A tryptophan, its broad indole ring carried on a β-strand, marks the site considered here. It belongs to an (S)-ureidoglycine aminohydrolase cupin domain-containing protein from Methylophilaceae, the target of a 90-residue helical minibinder.

Target: MSKTINDVIDFASNKVEVELGTVPQERVIAGVASDANTKITMETYNHYTDPSEHFFAGIWHSSVGAKTVNYTEEEVCVILEGRVRLTDVNGNAREFGAGSIFALPAGFKGTWETLEAIKKVYVIWQN

Starting binder: MTEEEKKRKILRDIDNATIFVFQDLKNNDEDDKKLEEVNKLVLEYLKKFFGYSDKEIEEIKKDKELKEFMKKMYKLAKTDPRYQAIYLGQ

In silico complex, binder last:
């Protein structure tokens, strides 16, 4: 059966119904500080998961702070608000801000430093 | 805060702490930890990042319902792709 307009997911909704101990469609997550004095607050609103459960898309928010990252997934990031510095294991860095669109390939390791509070669209493929 | 509201907050905090533990384990190439090791980290995260006292941690360790919930969260984080998606998108 073909999909119809009723199957199209609008990411404009911020209504989150989080059920404890269930698979959440949208979730608010308190962050973990990268040092003892900084708490990073993160929110994930996963709007779509495909039937194979390999493809995910949604909205992510983060307050300012740096954290280590290890991408096992393929991810496209569209930065709607804020600014990030990505640094690889060799210390080479790039900054991205509102309007940036980039891909983080599986195997990227380094640091994601949110410089200004971020609102990001993500699209993820995880083998 | 009612006792029901207090219990619900603890459950939500365990849920979120489990996500942060798995996120950190993945990001540091240490995601082969098993239930008891993960539970220890979840309790440490509740204390360090969620403001729980030593007394509150000891109470959680003695509560059968909360222990079963921690086991449920561990299993979801290990096996359920939609739960895993929450900590992948970093």
């Amino acid at each position: 059966m073909s999909k119809t307009i009723n199957d199209v997911i609008d990411f404009a909704s911020n209504k989150v119904e989080v059920e404890l101990g269930t698979v959440p469609q949208e979730r608010v997550i308190a962050g973990v500080a990268s040092d003892a004095n900084t708490k990073i607050t993160m929110e994930t609103y996963n709007h779509y998961t495909d039937p194979s459960e390999h493809f995910f898309a949604g909205i992510w928010h983060s307050s300012v702070g740096a954290k280590t990252v290890n991408y096992t997934e393929e991810e496209v990031c569209v930065i709607l608000e804020g600014r990030v510095r990505l640094t690889d294991v060799n210390g080479n860095a790039r900054e991205f801000g509102a309007g940036s669109i980039f891909a983080l390939p599986a195997g990227f390791k380094g640091t994601w430093e949110t410089l200004e509070a971020i609102k990001k669209v993500y699209v993820i493929w995880q083998n | 805060m009612t006792e029901e509201e207090k219990k619900r907050k603890i459950l939500r905090d365990i849920d979120n702490a489990t996500i942060f533990v798995f996120q950190d384990l993945k990001n540091n190439d240490e995601d082969d930890k098993k239930l008891e090791e993960v539970n220890k980290l979840v309790l440490e995260y509740l204390k360090k990042f969620f403001g729980y006292s030593d007394k509150e941690i000891e109470e959680i360790k003695k509560d059968k319902e909360l222990k079963e919930f921690m086991k449920k969260m561990y299993k979801l984080a290990k096996t359920d792709p939609r739960y895993q998606a929450i900590y992948l998108g970093q």

All structures and binding effects described here are computed estimates, and only experiments could confirm them.

The tryptophan is target Trp60, and the binder's last residue, Gln90, rests against it. Binder helix 1 runs from target Arg27 and Ile29 to the stretch between Lys67 and Glu73. Helix 2 meets target Val32, helix 4 lies over target Gly21, and helix 5 reaches target Glu53, Phe56 and Gln126. Each mutant carries one substitution in the binder and is compared with the running best, initially the starting design.

## Mutant 1: F69I

F69I is predicted to impair binding severely. Binder Phe69, in helix 4, lies against target Gly21, and with isoleucine the complex cannot be modelled reliably. Glycine leaves its backbone exposed, a surface that a flat ring probably covers better than a shorter, branched side chain.

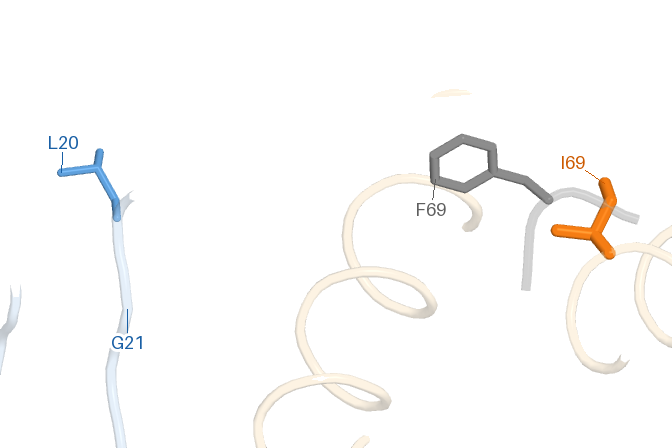
F69I is shown beside target Leu20 and Gly21, with the old side chain gray, the new one orange and target residues blue. These views use one predicted model apiece and draw its polar contacts as dashes; the discussion ignores those that don't recur across predictions.

## Mutant 2: I86E

I86E leaves predicted binding about the same and is not kept. In helix 5, Ile86 touches target Ile29, whereas glutamate leans on target Arg27 and Thr44. Binder Gln90 gains packing against target Val69 and Tyr71, while the Gly89 backbone loses its hydrogen bond to target Lys120. These changes may simply cancel.

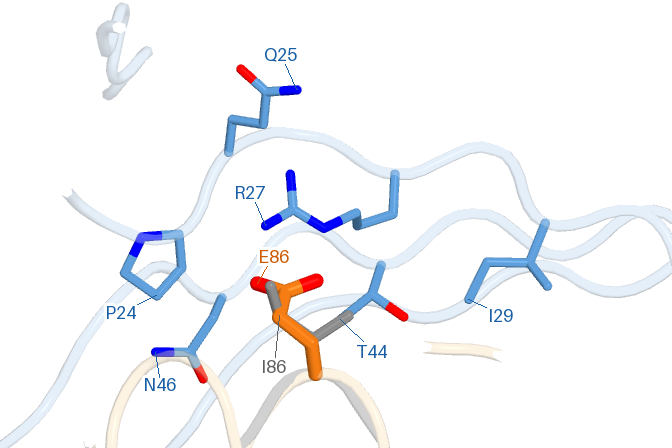
I86E is shown with target Arg27, Ile29, Thr44 and their neighbours.

## Mutant 3: D80L

By the score, D80L is far inferior to the running best. Binder Asp80 sits in the loop before helix 5 and has no lasting contact with the target, yet the mutant has no dependable placement. Contacts do not explain this. Aspartate often caps the start of a helix, a role leucine could not fill.

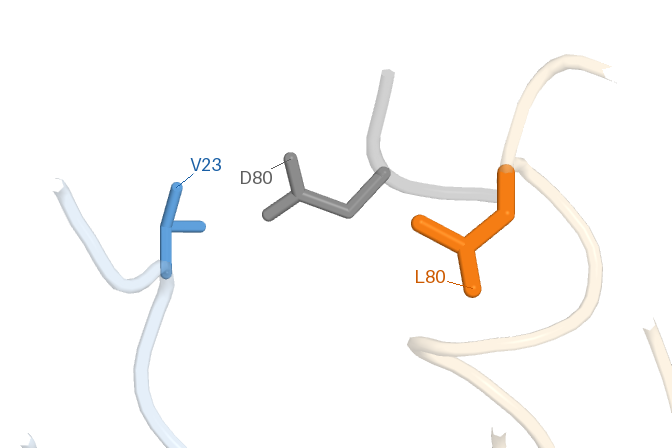
D80L, overlaid on the earlier design's pose, is shown near target Val23.

## Mutant 4: Y83D

Y83D is expected to impair binding greatly. Tyr83, in binder helix 5, only grazes target Val23, but aspartate leaves the binding mode uncertain. So faint a contact hardly accounts for the loss; the ring may instead support the binder's own packing.

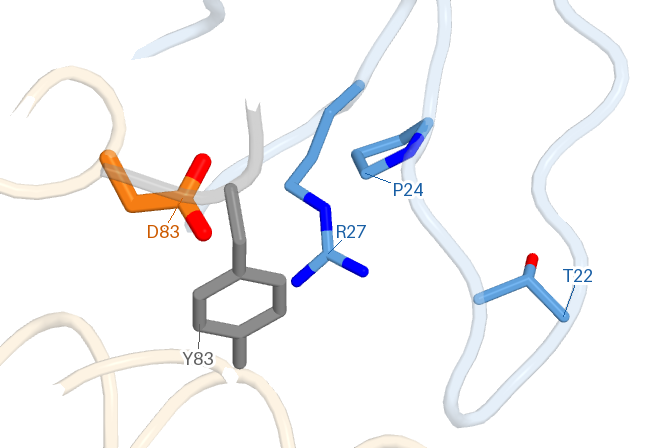
Y83D is laid onto the earlier design's pose beside target Thr22, Pro24 and Arg27.

## Mutant 5: D80Y

D80Y is much inferior by the score. As with leucine, no steady target contact is removed, yet no convincing complex emerges. Since aliphatic and aromatic replacements both fare badly, the binder loop probably depends on the small size or hydrogen bonding of Asp80.

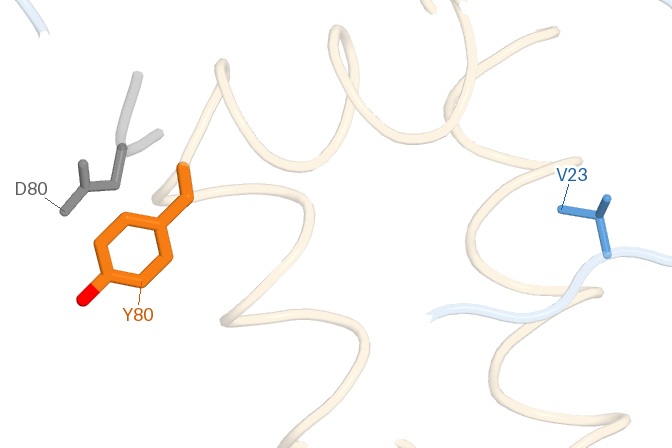
D80Y is shown with target Val23.

## Mutant 6: Y83R

With Y83R, predicted binding is heavily impaired. Arginine replaces the ring that brushes target Val23, and the binder can no longer be placed with confidence. Opposite charges give the same result here, which suggests a need for the uncharged aromatic ring, although the contacts cannot establish why.

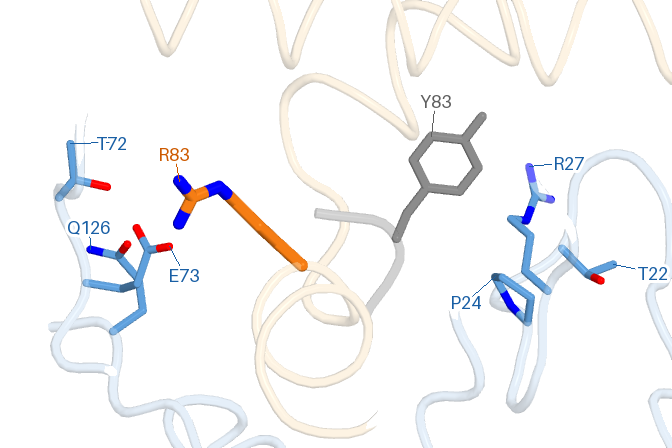
Y83R is superimposed on the earlier design's pose, with target residues including Pro24, Arg27 and Glu73.

## Mutant 7: L88N

L88N is predicted to impair binding sharply, so the starting design remains the running best. Binder Leu88, in helix 5, nestles against target Glu73 and Gln126; asparagine yields no trustworthy arrangement. Polar side chains have hydrocarbon stems on which leucine can pack. Asparagine probably covers these poorly, and it is also less favorable in a helix.

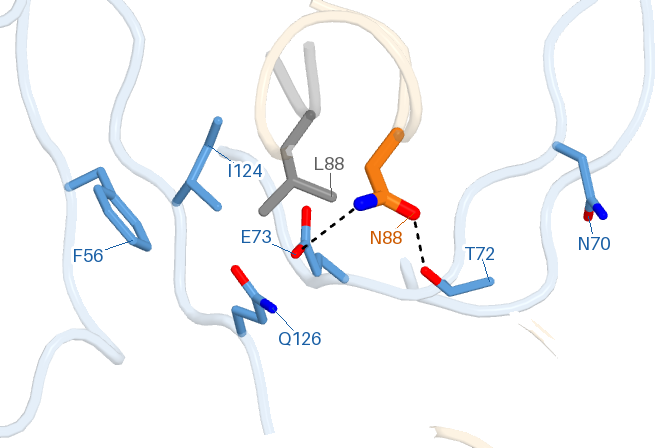
L88N is shown among target Phe56, Glu73, Ile124 and Gln126.

## Mutant 8: F20A

F20A is predicted to improve binding and becomes the running best. In helix 1, Phe20 spreads across target Ile29, Ala30, Gly31 and Val32, while alanine touches only Ala30. Elsewhere, binder Phe49 gains contact with target Asn37 and Lys39, and binder Leu76 with target Thr22. Binder Leu88 loses its packing, and Gly89 its bond to target Lys120.

One reading is that the bulky ring keeps other helices from settling onto the target; alanine may also steady helix 1. A side chain with many contacts is not necessarily the best occupant of its position.

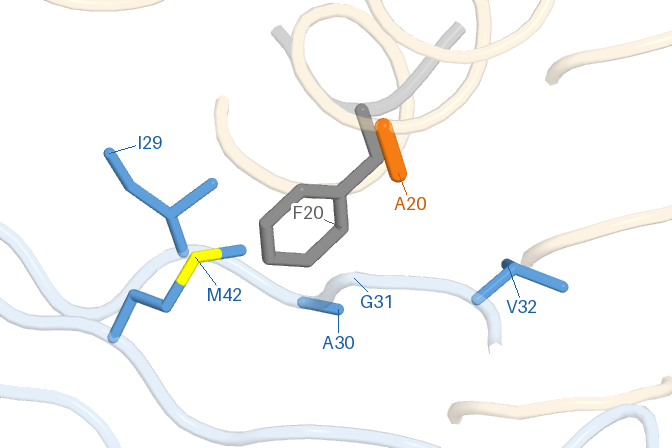
F20A is shown against target Ile29, Ala30, Gly31, Val32 and Met42.

## Mutant 9: D24Y

D24Y is about level with the running best by the score and is set aside. Asp24, in helix 1, skims target Val32, and tyrosine finds no stable partner. Binder Tyr45 gains a hydrogen bond to the backbone of target Gly31, with no evident benefit.

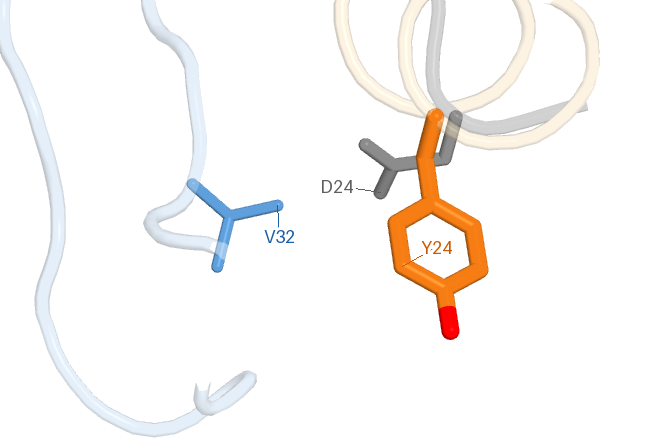
D24Y is shown near target Val32.

## Mutant 10: D15Q

D15Q is expected to impair binding. Asp15, in helix 1, forms a salt bridge with target Arg27, whereas neutral glutamine merely brushes target Val23. The binder shifts, and its Ile19, Phe49 and Phe69 lose contact with target Arg27, Asn37 and Leu20, respectively. The charge pair therefore seems to help position the whole binder.

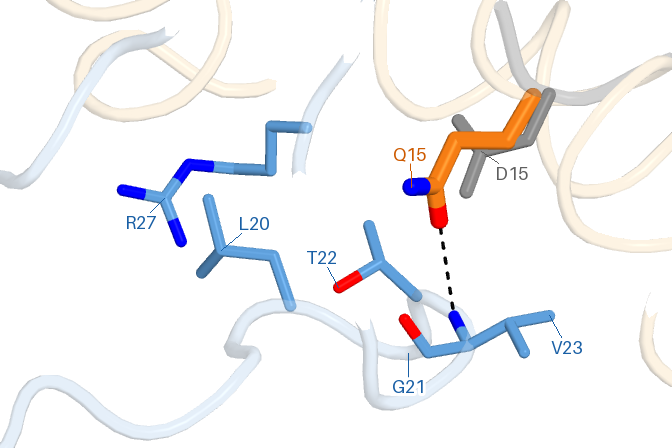
D15Q is shown with target Arg27 and the stretch from Leu20 to Val23.

## Mutant 11: Y45S

Predicted binding hardly changes with Y45S, which is not retained. Tyr45, in helix 2, rests on target Val32, and serine gives up that contact. Binder Asn16 also loses a hydrogen bond to the target Val28 backbone, and binder Ile19 leaves target Arg27. These interactions appear dispensable in this setting.

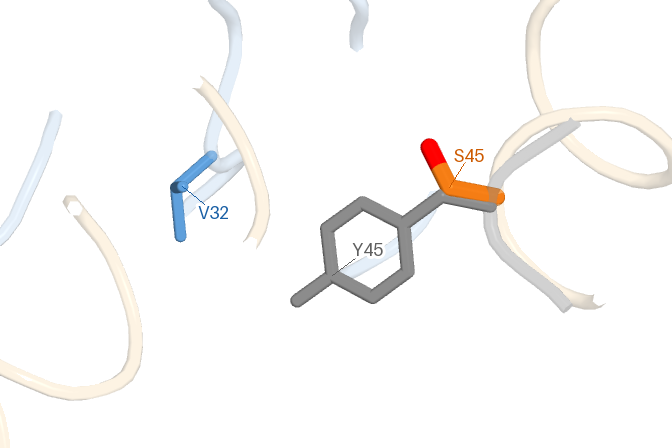
Y45S is shown beside target Val32.

## Mutant 12: N27L

N27L is far inferior by the score. Asn27, in helix 1, hydrogen bonds to the backbone of target Thr68 and Asn70. Leucine preserves the packing on target Thr68 and Val69 but cannot make those bonds. Binder Lys26 also loses its bonds to target Asn70, and binder Asp29 its salt bridge to target Lys109. The amide apparently anchors a polar network that similar bulk alone cannot hold.

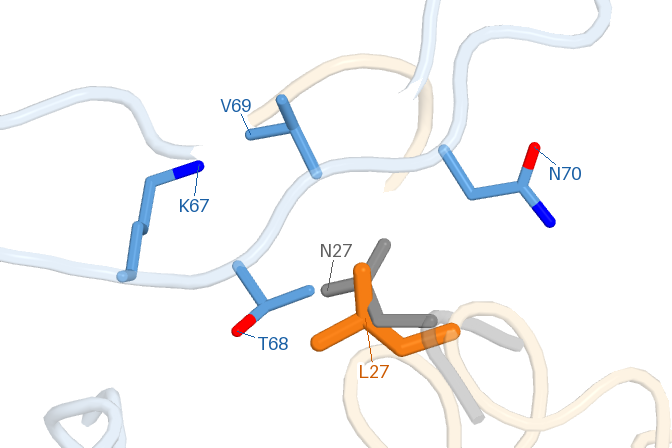
N27L is shown along target Lys67, Thr68, Val69 and Asn70.

## Mutant 13: G89A

G89A is superior by the score and joins F20A in the running best. Gly89, in the binder's tail, lightly touches target Tyr71, Glu73 and Glu75. Alanine packs against target Tyr122, and its backbone hydrogen bonds to target Trp60. The methyl group plausibly fills a small space while restraining a flexible tail.

The effects spread. Binder Asp24 gains a salt bridge to target Lys67, Lys26 a hydrogen bond to target Thr72, and Ile86 contact with target Arg27. Binder Phe69, Leu76 and Arg82 lose packing on target Gly21, Thr22 and Glu53, respectively.

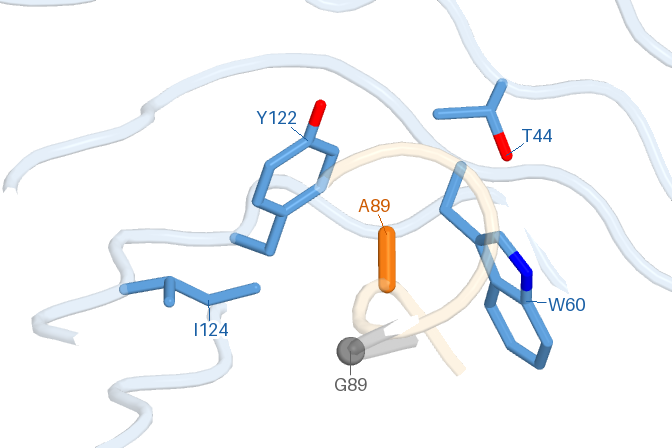
G89A is shown with target Thr44, Trp60, Tyr122 and Ile124, the old binder laid onto the new pose.

## Mutant 14: D24H

D24H makes no clear difference to predicted binding and is not carried forward. Binder Asp24 now pairs with target Lys67, and histidine trades that salt bridge for a glancing contact with target Ala36. The bridge may contribute little because its attraction barely repays the cost of removing water from the charges.

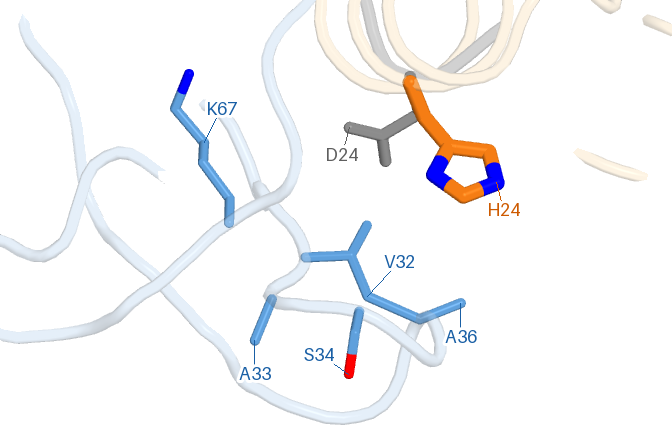
D24H is shown with target Val32, Ala36, Lys67 and their neighbours.

## Mutant 15: M73T

M73T roughly ties by the score, so the running best stands. Met73, in helix 4, lies on target Gly21, which the shorter threonine scarcely reaches. New packing by binder Gln23 on target Lys67, and by binder Leu76 on target Thr22, may compensate.

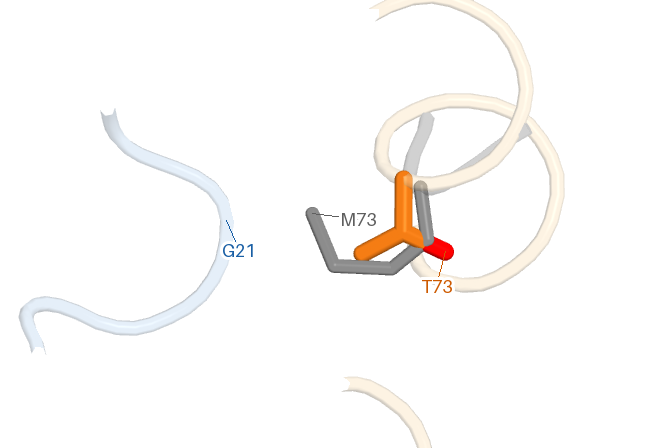
M73T is shown next to target Gly21.

## Mutant 16: I86L

I86L is predicted to be neutral and is not adopted. Leucine keeps the contact with target Thr44 but drops the one with Arg27, and binder Phe69 parts from target Leu20. Given the earlier tolerance of glutamate, binder position 86 seems undemanding about shape and polarity.

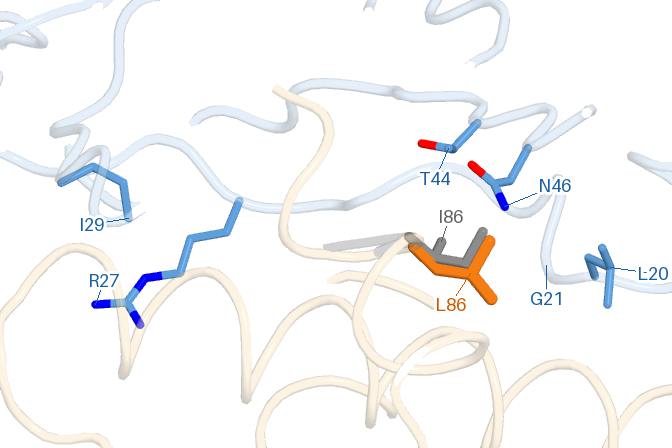
I86L is shown among target Leu20, Arg27, Ile29 and Thr44.

## Mutant 17: K26R

With K26R, expected binding is essentially unchanged, and lysine stays. Both side chains, projecting from helix 1, form a salt bridge with target Glu73. The hydrogen bonds to target Asn70 and Thr72 persist, although packing on Thr72 is lost. Either long, positive residue appears to serve.

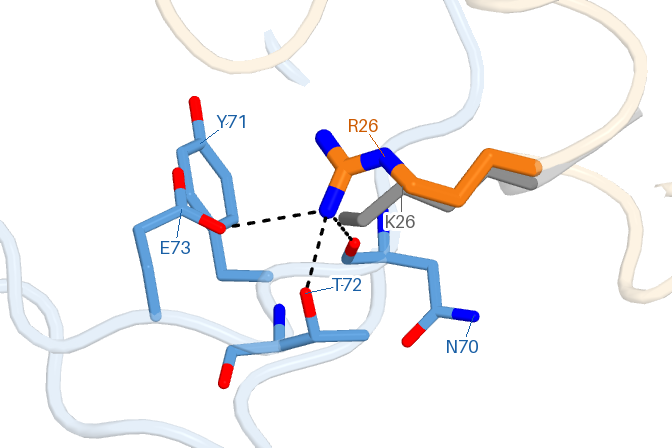
K26R is shown beside target Asn70, Tyr71, Thr72 and Glu73.

## Mutant 18: K26Y

K26Y is predicted to impair binding. Tyrosine packs on target Thr72 and hydrogen bonds to both it and Glu73, but the salt bridge and the bonds to target Asn70 disappear. Comparison with arginine suggests that these lost interactions matter more than the packing.

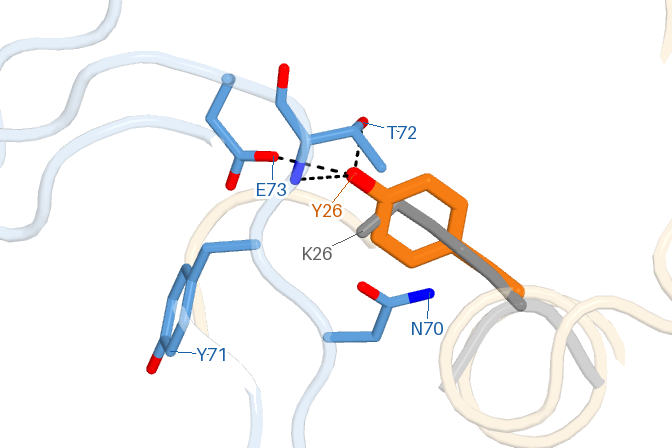
K26Y is shown against the target segment from Asn70 to Glu73.

## Mutant 19: P81L

By the score, P81L is inferior to the running best. Proline and leucine both contact target Glu53, so the contacts offer no explanation. Proline is well suited to the first turn of a helix, and here it may fix the direction of binder helix 5.

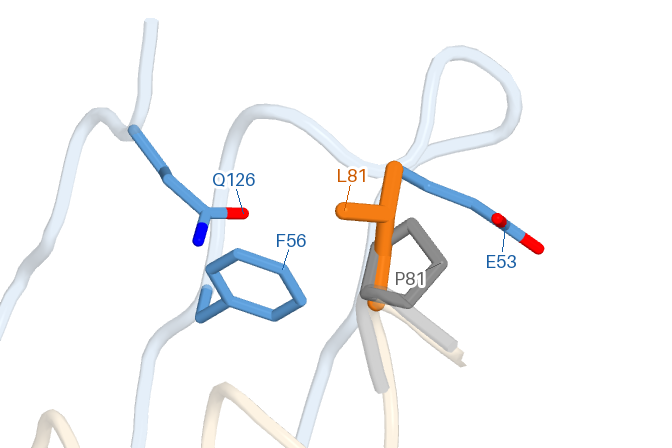
P81L is shown with target Glu53, Phe56 and Gln126.

## What the target asks of a binder

The best design overall is F20A/G89A, far superior to the start by the score, with a confidently modelled interface.

Final binder: MTEEEKKRKILRDIDNATIAVFQDLKNNDEDDKKLEEVNKLVLEYLKKFFGYSDKEIEEIKKDKELKEFMKKMYKLAKTDPRYQAIYLAQ

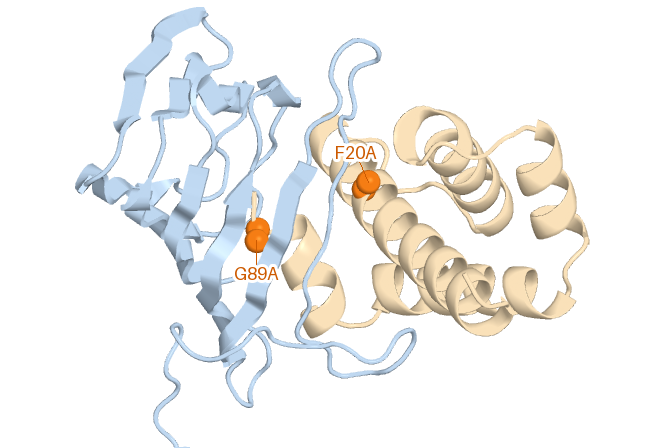
The final complex shows the target in pale blue and the binder in pale orange, with the F20A/G89A side chains as orange spheres.

The predictions favor polar anchors along binder helix 1: an acid at position 15 for target Arg27, a long positive side chain at 26 for target Glu73, and asparagine at 27 for the backbone of target Thr68 and Asn70. They favor alanine at binder position 20, facing target Ala30, and at 89, beside target Trp60 and Tyr122. Larger nonpolar side chains suit other places, with binder Phe69 by target Leu20 and Gly21, and binder Leu88 against target Glu73 and Gln126, a contact present again in the final design.

Binder Asp80, Pro81 and Tyr83 are best preserved, probably because they shape helix 5, while positions 24, 45, 73 and 86 tolerate the substitutions tried. The predictions discourage neutralizing the charges at 15 and 26, exchanging the amide at 27 for hydrocarbon, placing a bulky ring at 20, removing the ring at 69, or making 88 polar.